The target is an arsenate reductase from a grass: MVRGNHRLAIIDVRDEERSYQAHIAGSHHFDSGSFAARMPELVQAASGKDTLVFHCALSQVRGPTCAQMFSDYLSETKEDSGIKNIMVLERGFNGWEASGQPVCRCTDAPCKGTCC

The starting design is a 79-residue minibinder: SPPFLSIKEMKEYYRKNGIDAVAYIVKDDDGKTYVYFVHKEYDPKRGRDIYKVIIYEEDENGKLKKILTAWQLNPFDDN

A model of the two together, with the target as the first chain:
Amino acid sequence: MVRGNHRLAIIDVRDEERSYQAHIAGSHHFDSGSFAARMPELVQAASGKDTLVFHCALSQVRGPTCAQMFSDYLSETKEDSGIKNIMVLERGFNGWEASGQPVCRCTDAPCKGTCC
Amino acid sequence: SPPFLSIKEMKEYYRKNGIDAVAYIVKDDDGKTYVYFVHKEYDPKRGRDIYKVIIYEEDENGKLKKILTAWQLNPFDDN
Repeated sequence: MVRGNHRLAIIDVRDEERSYQAHIAGSHHFDSGSFAARMPELVQAASGKDTLVFHCALSQVRGPTCAQMFSDYLSETKEDSGIKNIMVLERGFNGWEASGQPVCRCTDAPCKGTCC
Repeated sequence: SPPFLSIKEMKEYYRKNGIDAVAYIVKDDDGKTYVYFVHKEYDPKRGRDIYKVIIYEEDENGKLKKILTAWQLNPFDDN
């Protein structure tokens, strides 16, 4: 399961959908509306990770935009974050849910990946 | 995609289907094995090649189950 892969984190950049839809089990919520201001927080949350997978609802606009913004941020700060791979989840949350993969409805921040 | 009995079977399947790719193995602290299968694919929407990544989880019998498909934003560094 993705929640058992300690080198990979899922970054959900959906906005209000996160509050009334399910989410990928174990994912971290960094809404697109506040993403630019919260990038230093994301660096801390990604401590120990080498791979971040970004997504929004469909992964066509918000997901790729935030992923690119974070990639640029890491390049500009010159700090060694340990992050080697920045990816975008194909078909976003909607594709994940449609394929029957694990989802959660908890309000924990971050999601512990144990609910369902 | 179908589950594969081994990494070798997965690689041969994609090679036979004309997909030139690199696979690398990630082990987490619990000893769980994941396979990152990375291949180039033309994306007509972007007008260029992109790197697609399929991540597989290996079970105790060596079988691979796909757990996600993503595309890589930053340039691929195969190590």

The site centres on the target strand running from Asn85 to Leu89. The binder's fourth strand lies alongside it, with backbone hydrogen bonds from binder Thr69, Trp71 and Leu73 to target Glu90, Val88 and Ile86. Binder Tyr36, Val53 and Ala70 gather around target Met87, while the binder's first two strands reach the target's N-terminal loop.

All structures and binding changes here are computer predictions, with no laboratory measurement behind them. Each mutant is built on the best design so far, called the baseline. Mutated residues are always the binder's, and the residues they touch are the target's.

What happens on changing leucine 73 to tyrosine? The leucine sits just past the fourth strand, resting on Ala67, Gln68 and Ile86 and pairing with the Ile86 backbone.

Result: computed binding goes up, and this becomes the baseline. The tyrosine only grazes Gln68, and binder Asn74 loses its hold, but binder Phe76 settles onto Asn85 and Met87. The benefit may come from this rearranged loop.

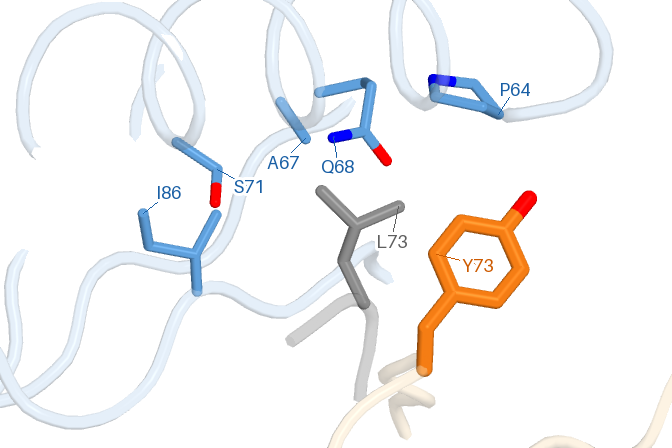
Leucine 73 to tyrosine near target Ala67, Gln68 and Ile86, with the old side chain gray, the new one orange and target residues blue. In every panel, a dashed line is a polar contact in that particular model; the discussion ignores those that don't recur across predictions.

What about leucine 68 to glycine, glutamine 72 to phenylalanine and phenylalanine 76 to tryptophan? Leu68 lightly touches Val2, Leu89 and Trp96. Gln72 and Phe76 both lie against Asn85 and Met87, with Gln72 hydrogen-bonding to Asn85.

Result: the predicted effect is negative. The binder docks differently, with Phe72 on target Val53, Met87 and Leu89, and Trp76 on Gln68 and Ser71. These contacts apparently do not make up for the original arrangement.

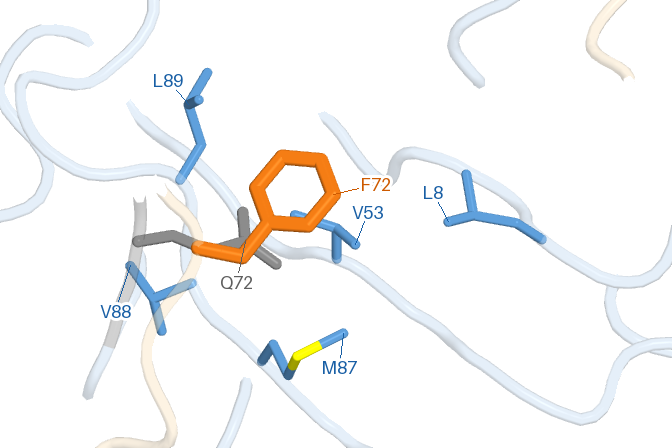
Glutamine 72 to phenylalanine near target Val53, Met87 and Leu89, with the old binder laid onto the new pose.

How does the design respond to alanine 70 to tryptophan, glutamine 72 to histidine and tyrosine 73 to arginine? Ala70 sits against Met87, Gln72 bonds to Asn85, and Tyr73 brushes Gln68.

Result: the mutant is far less likely to bind, by the model, which finds no reliable placement for it. Tryptophan could crowd the paired strands, but any of the three mutations may contribute.

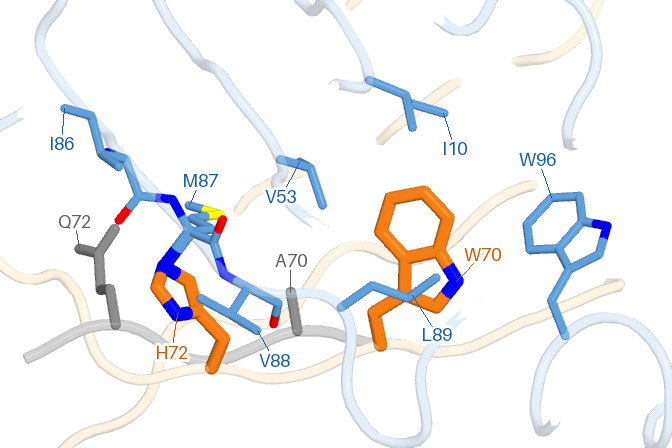
Alanine 70 to tryptophan and glutamine 72 to histidine near target Ile86, Met87 and Leu89.

And alanine 70 to lysine, alone? This replaces the methyl group on Met87 with a long, charged chain.

Result: computed binding drops sharply, with no dependable pose. Here the position is isolated. Lysine probably needs more room than exists, and would bury a charge among hydrophobic side chains.

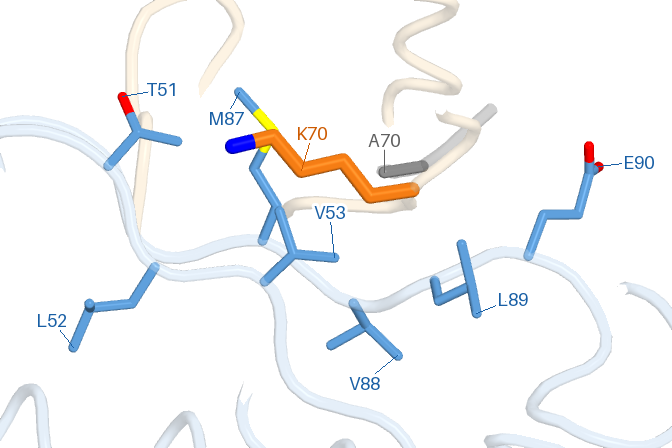
Alanine 70 to lysine near target Val53, Met87 and Leu89, laid onto the earlier pose.

What follows from aspartate 30 to glutamate with alanine 70 to leucine? Asp30 is a loop residue just reaching His6, and Ala70 contacts Met87.

Result: the pair is predicted to be strongly deleterious. Glu30 finds no lasting partner. Leu70 reaches target Val53, Met87 and Leu89, but the binder shifts, and its Tyr36 leaves Met87 while its Ile67 loses a backbone bond to Gln101. Even hydrophobic bulk seems to displace the binder.

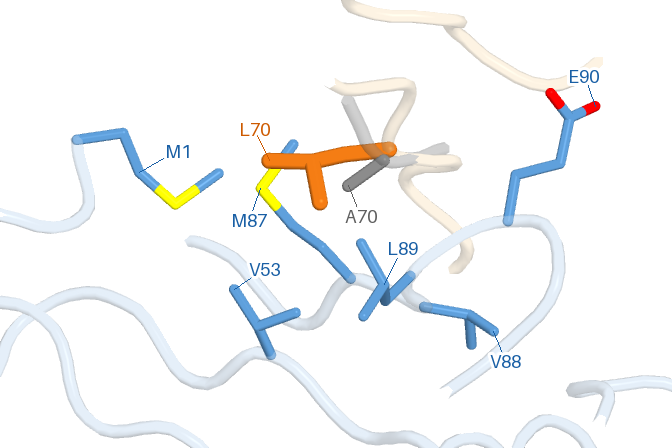
Alanine 70 to leucine near target Val53, Met87 and Leu89.

What does phenylalanine 76 to isoleucine do? The ring lies across Asn85 and Met87.

Result: the predicted effect is neutral, and the baseline stays. Isoleucine only skims those residues, so close aromatic packing here appears dispensable.

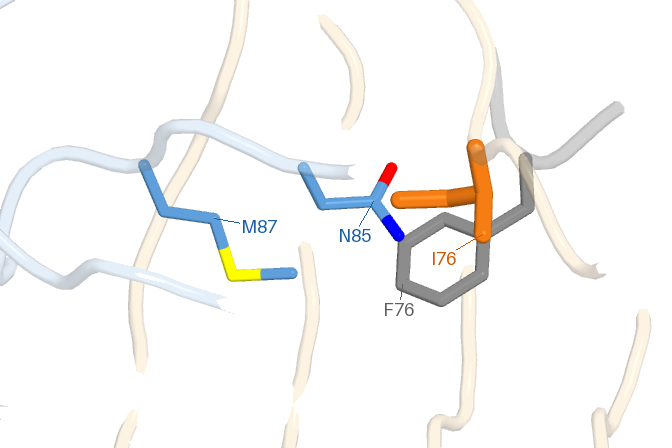
Phenylalanine 76 to isoleucine beside target Asn85 and Met87.

How about tyrosine 34 to phenylalanine with lysine 66 to leucine? Tyr34, on the second strand, rests on Asn5 and hydrogen-bonds to the backbone of Gly4 and Asn5. Lys66 has no consistent partner.

Result: the mutant is more likely to bind, by the model, and both mutations enter the baseline. Phe34 lies against Gly4 and Asn5, while Leu66 lightly meets Arg3 and Gln101. Nonpolar contact may suit this loop, though neither mutation can be credited separately.

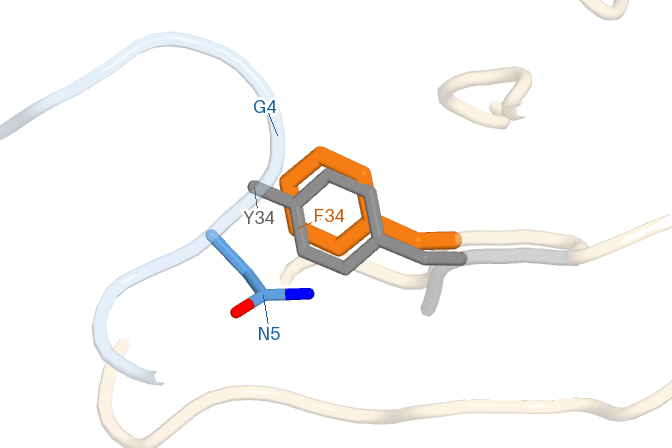
Tyrosine 34 to phenylalanine beside target Gly4 and Asn5.

What comes of glutamate 58 to lysine and threonine 69 to lysine? Glu58 makes no regular target contact. Thr69 leans on Glu90 and pairs with its backbone.

Result: computed binding goes down steeply. Lys69 keeps the Glu90 contacts and Lys58 stays unengaged, but binder Trp71 trades Pro64 for Ser59, and binder Gln72 stops packing against Asn85. Contacts at the mutated positions do not explain the loss.

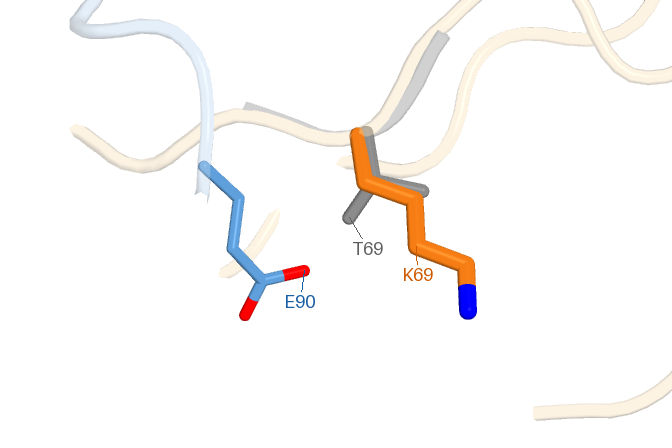
Threonine 69 to lysine beside target Glu90.

What if the fourth strand takes leucine 68 to tyrosine, threonine 69 to isoleucine and glutamine 72 to isoleucine? In this baseline Leu68 rests on Leu89, Thr69 pairs with Glu90, and Gln72 bonds to Asn85.

Result: the predicted effect is strongly negative, and no convincing complex forms. Added bulk at 68 and lost polar groups at 69 and 72 are all plausible causes.

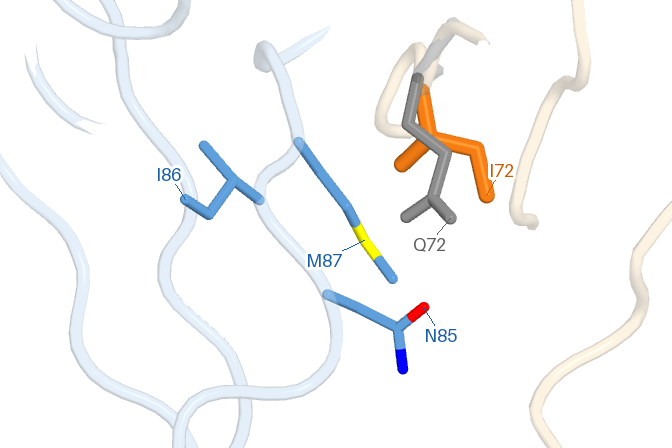
Glutamine 72 to isoleucine near target Asn85, Ile86 and Met87, laid onto the earlier pose.

How do isoleucine 67 to tyrosine, tryptophan 71 to tyrosine and glutamine 72 to isoleucine fare? Ile67 touches Arg3 and bonds through its backbone to Gln101. Trp71 covers Pro64 and Val88, and Gln72 contacts Asn85 and Met87.

Result: the model makes this mutant much less likely to bind. Tyr67 gains a hydrogen bond to the Asn5 backbone, but Tyr71 misses Pro64, Ile72 cannot bond to Asn85, and binder Phe76 lets go. Pairing with Val88 survives, suggesting that it needs side-chain support.

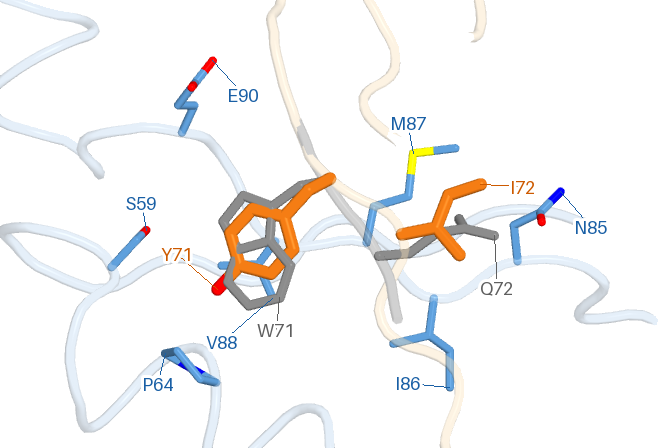
Tryptophan 71 to tyrosine and glutamine 72 to isoleucine near target Pro64, Asn85, Met87 and Val88.

What about threonine 69 to lysine, this time with aspartate 77 to lysine? Thr69 faces Glu90, while Asp77 lies against Lys84 and makes a backbone bond to Asn85.

Result: computed binding is essentially unchanged, so neither is kept. Lys69 holds the Glu90 contacts, and Lys77 leaves Lys84 but retains the backbone bond. Lysine can thus be tolerated at 69, which points to Lys58, or that particular combination, for the earlier loss.

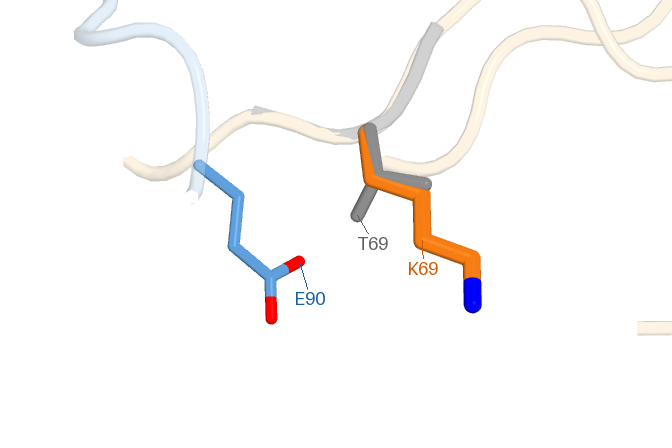
Threonine 69 to lysine next to target Glu90.

What is the effect of alanine 70 to valine with phenylalanine 76 to asparagine? Both original residues touch Met87, and Phe76 also covers Asn85.

Result: the pair is predicted to be highly deleterious, leaving the binder without a trustworthy pose. Even valine may be too large at 70, although a polar residue at 76 could also be responsible.

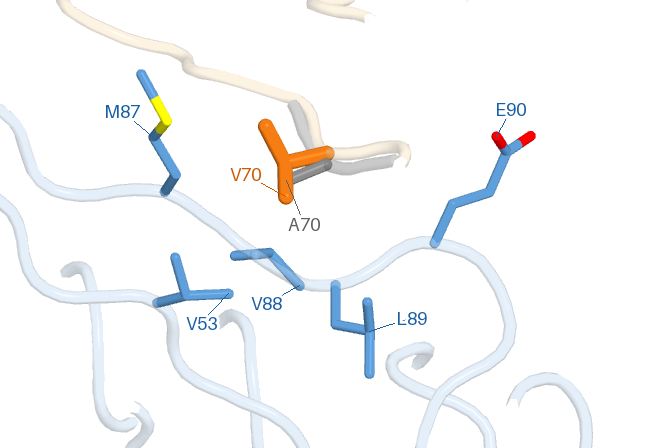
Alanine 70 to valine near target Val53, Met87 and Leu89.

What does asparagine 74 to lysine change? This loop residue has had no stable contact since Tyr73 arrived.

Result: the mutation is predicted to be neutral and is not adopted here. Lys74 brushes Ser71, binder Asp29 forms a salt bridge with Arg7, and binder Leu68 meets Leu8, all without a clear computed gain.

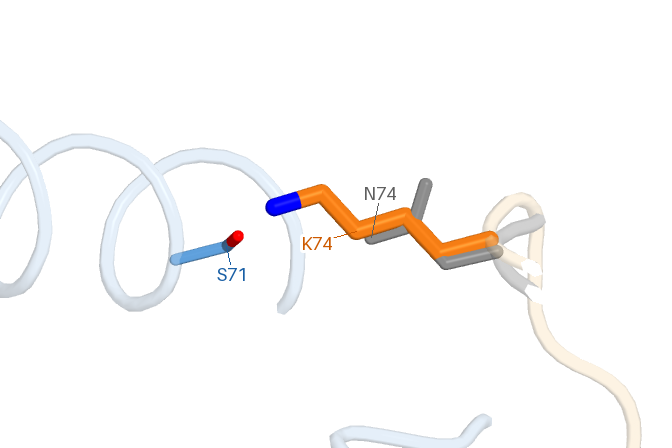
Asparagine 74 to lysine beside target Ser71.

What happens with leucine 68 to arginine, alanine 70 to proline and tryptophan 71 to alanine? These residues contact Leu89, Met87, and Pro64 with Val88, respectively.

Result: computed binding falls a long way, and the pose is uncertain. Each mutation is a plausible cause: arginine brings charge to a hydrophobic contact, proline disrupts strands, and alanine removes a broad ring.

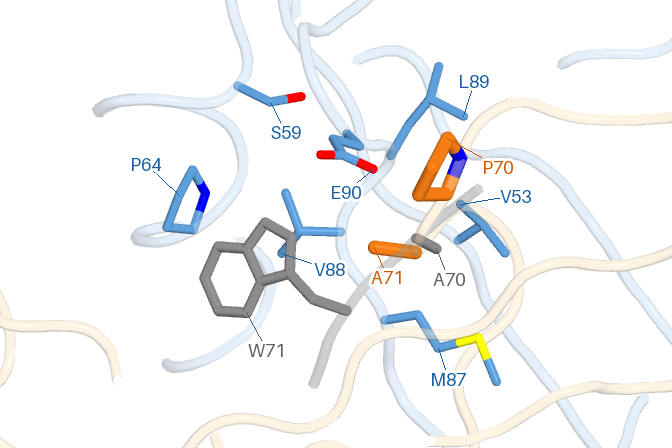
Alanine 70 to proline and tryptophan 71 to alanine near target Pro64, Met87 and Val88, laid onto the earlier pose.

And leucine 68 to glycine by itself? This removes the side chain that rests on Leu89.

Result: the predicted effect is large and negative, with no settled pose. The leucine seems to matter more than its modest contact suggests, perhaps because glycine both leaves a gap and loosens the strand.

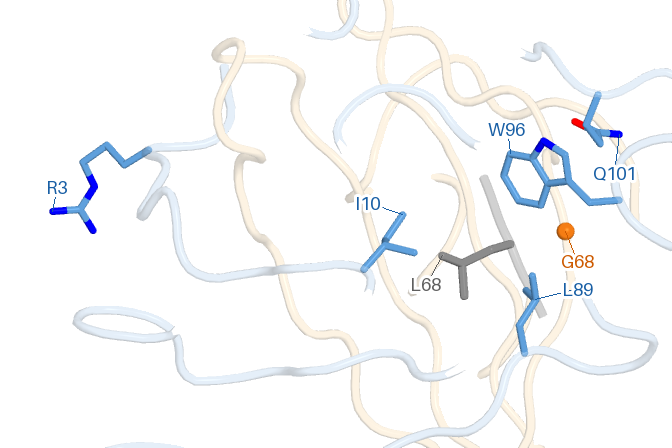
Leucine 68 to glycine near target Ile10, Leu89 and Trp96.

How does aspartate 28 to serine with leucine 68 to glutamine turn out? Asp28 grazes Met1, Asn5 and His6, and Leu68 lies on Leu89.

Result: by the model, binding is far less likely, and the binder cannot be placed with confidence. Glutamine is near leucine in size but polar, so this fits a need for hydrophobicity at 68, though Ser28 may contribute.

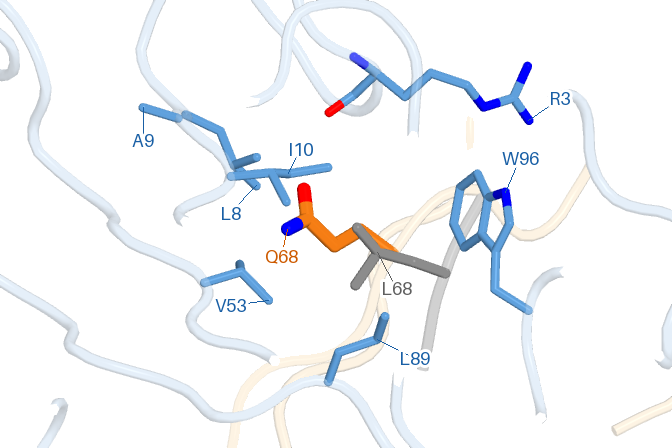
Leucine 68 to glutamine near target Leu8, Leu89 and Trp96, laid onto the earlier pose.

What about valine 53 to leucine and tryptophan 71 to methionine? The binder's Val53 reaches Met87 from the third strand, while Trp71 spans Pro64 and Val88.

Result: the combination is predicted to be very deleterious. Leu53 still meets Met87, but Met71 lies against Glu90 instead. The binder slides, losing its Ala70 contact with Met87 and its Gln72 bond to Asn85. Either the missing ring or extra bulk at 53 could drive this.

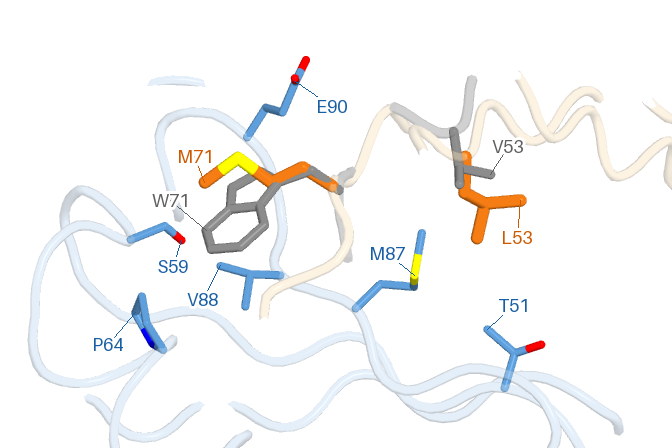
Tryptophan 71 to methionine and valine 53 to leucine near target Pro64, Met87, Val88 and Glu90.

What do valine 26 to isoleucine, threonine 33 to isoleucine and asparagine 74 to lysine do together? Val26 just reaches Asn5, and the others have no persistent target contact.

Result: computed binding goes up, and all three join the baseline. Ile26 grazes Arg7, Lys74 grazes Ser71, Ile33 stays clear, and binder Leu68 meets Leu8. These contacts explain little. Since Lys74 alone was neutral, one or both isoleucines probably contribute, perhaps by steadying the binder's sheet.

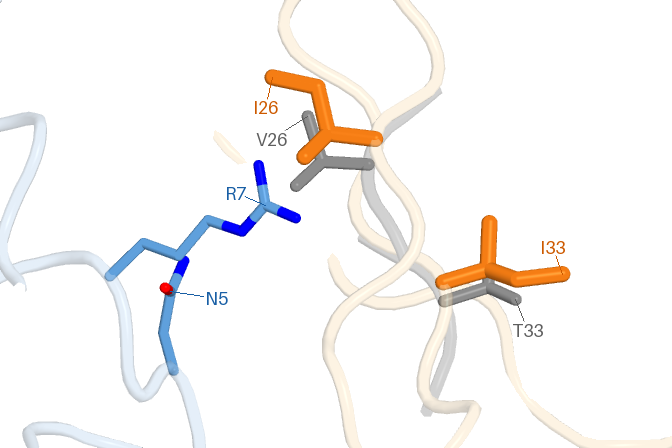
Valine 26 to isoleucine and threonine 33 to isoleucine, with target Asn5 and Arg7.

What does phenylalanine 34 to histidine do? The phenyl ring lies against Gly4 and Asn5.

Result: the predicted effect is negative. His34 keeps touching Asn5 and hydrogen-bonds to the Gly4 backbone, while binder Ile67 loses Arg3. As with tyrosine, a hydrogen bond here brings no evident advantage over nonpolar packing.

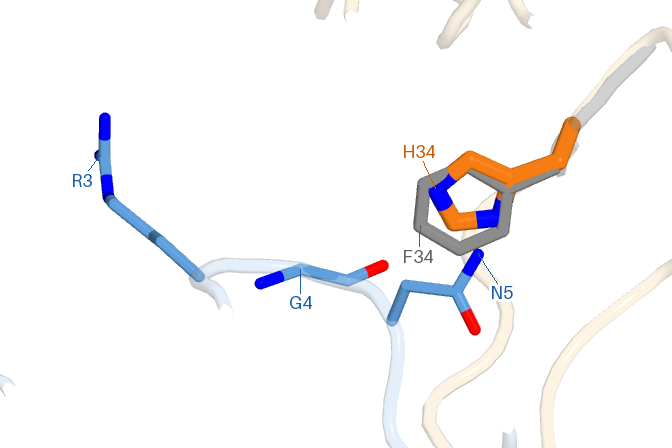
Phenylalanine 34 to histidine near target Arg3, Gly4 and Asn5.

The best design overall carries Ile26, Ile33, Phe34, Leu66, Tyr73 and Lys74. It has a confidently modelled interface and is predicted to bind far better than the start.

Its sequence is: SPPFLSIKEMKEYYRKNGIDAVAYIIKDDDGKIFVYFVHKEYDPKRGRDIYKVIIYEEDENGKLKLILTAWQYKPFDDN

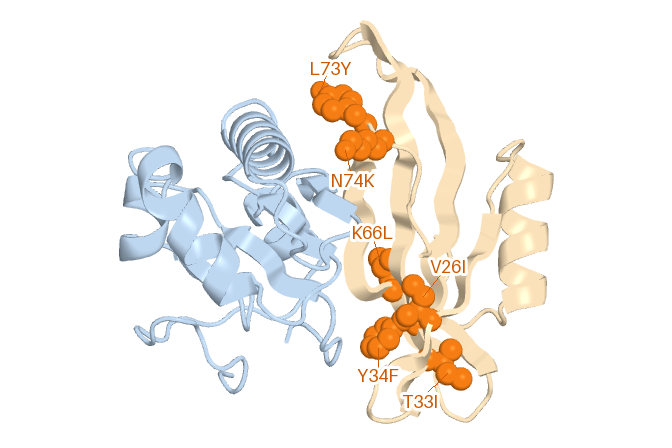
The final complex, with the target pale blue, the binder pale orange and side chains that differ from the start as orange spheres.

For this target, the predictions favor a binder strand paired with the backbone of Val88 and Glu90. That strand does best with leucine at 68, near target Leu8 and Leu89, and a small alanine at 70 against Met87. Tryptophan at 71, covering Pro64 and Val88, and glutamine at 72, bonding to Asn85, also look worth keeping, though neither was changed alone. Around this core, the final model has salt bridges from binder Lys52 to Glu90 and from binder Asp29 to Arg7.

The computed gains come from the edges: tyrosine at 73 and, as parts of combined mutants, phenylalanine at 34, leucine at 66 and isoleucines at 26 and 33. Positions 69, 74, 76 and 77 allow some variation. The predictions argue against bulk or charge at 70, glycine or polar residues at 68, smaller side chains at 71, histidine at 34, and extra contacts that come at the price of shifting the paired strands.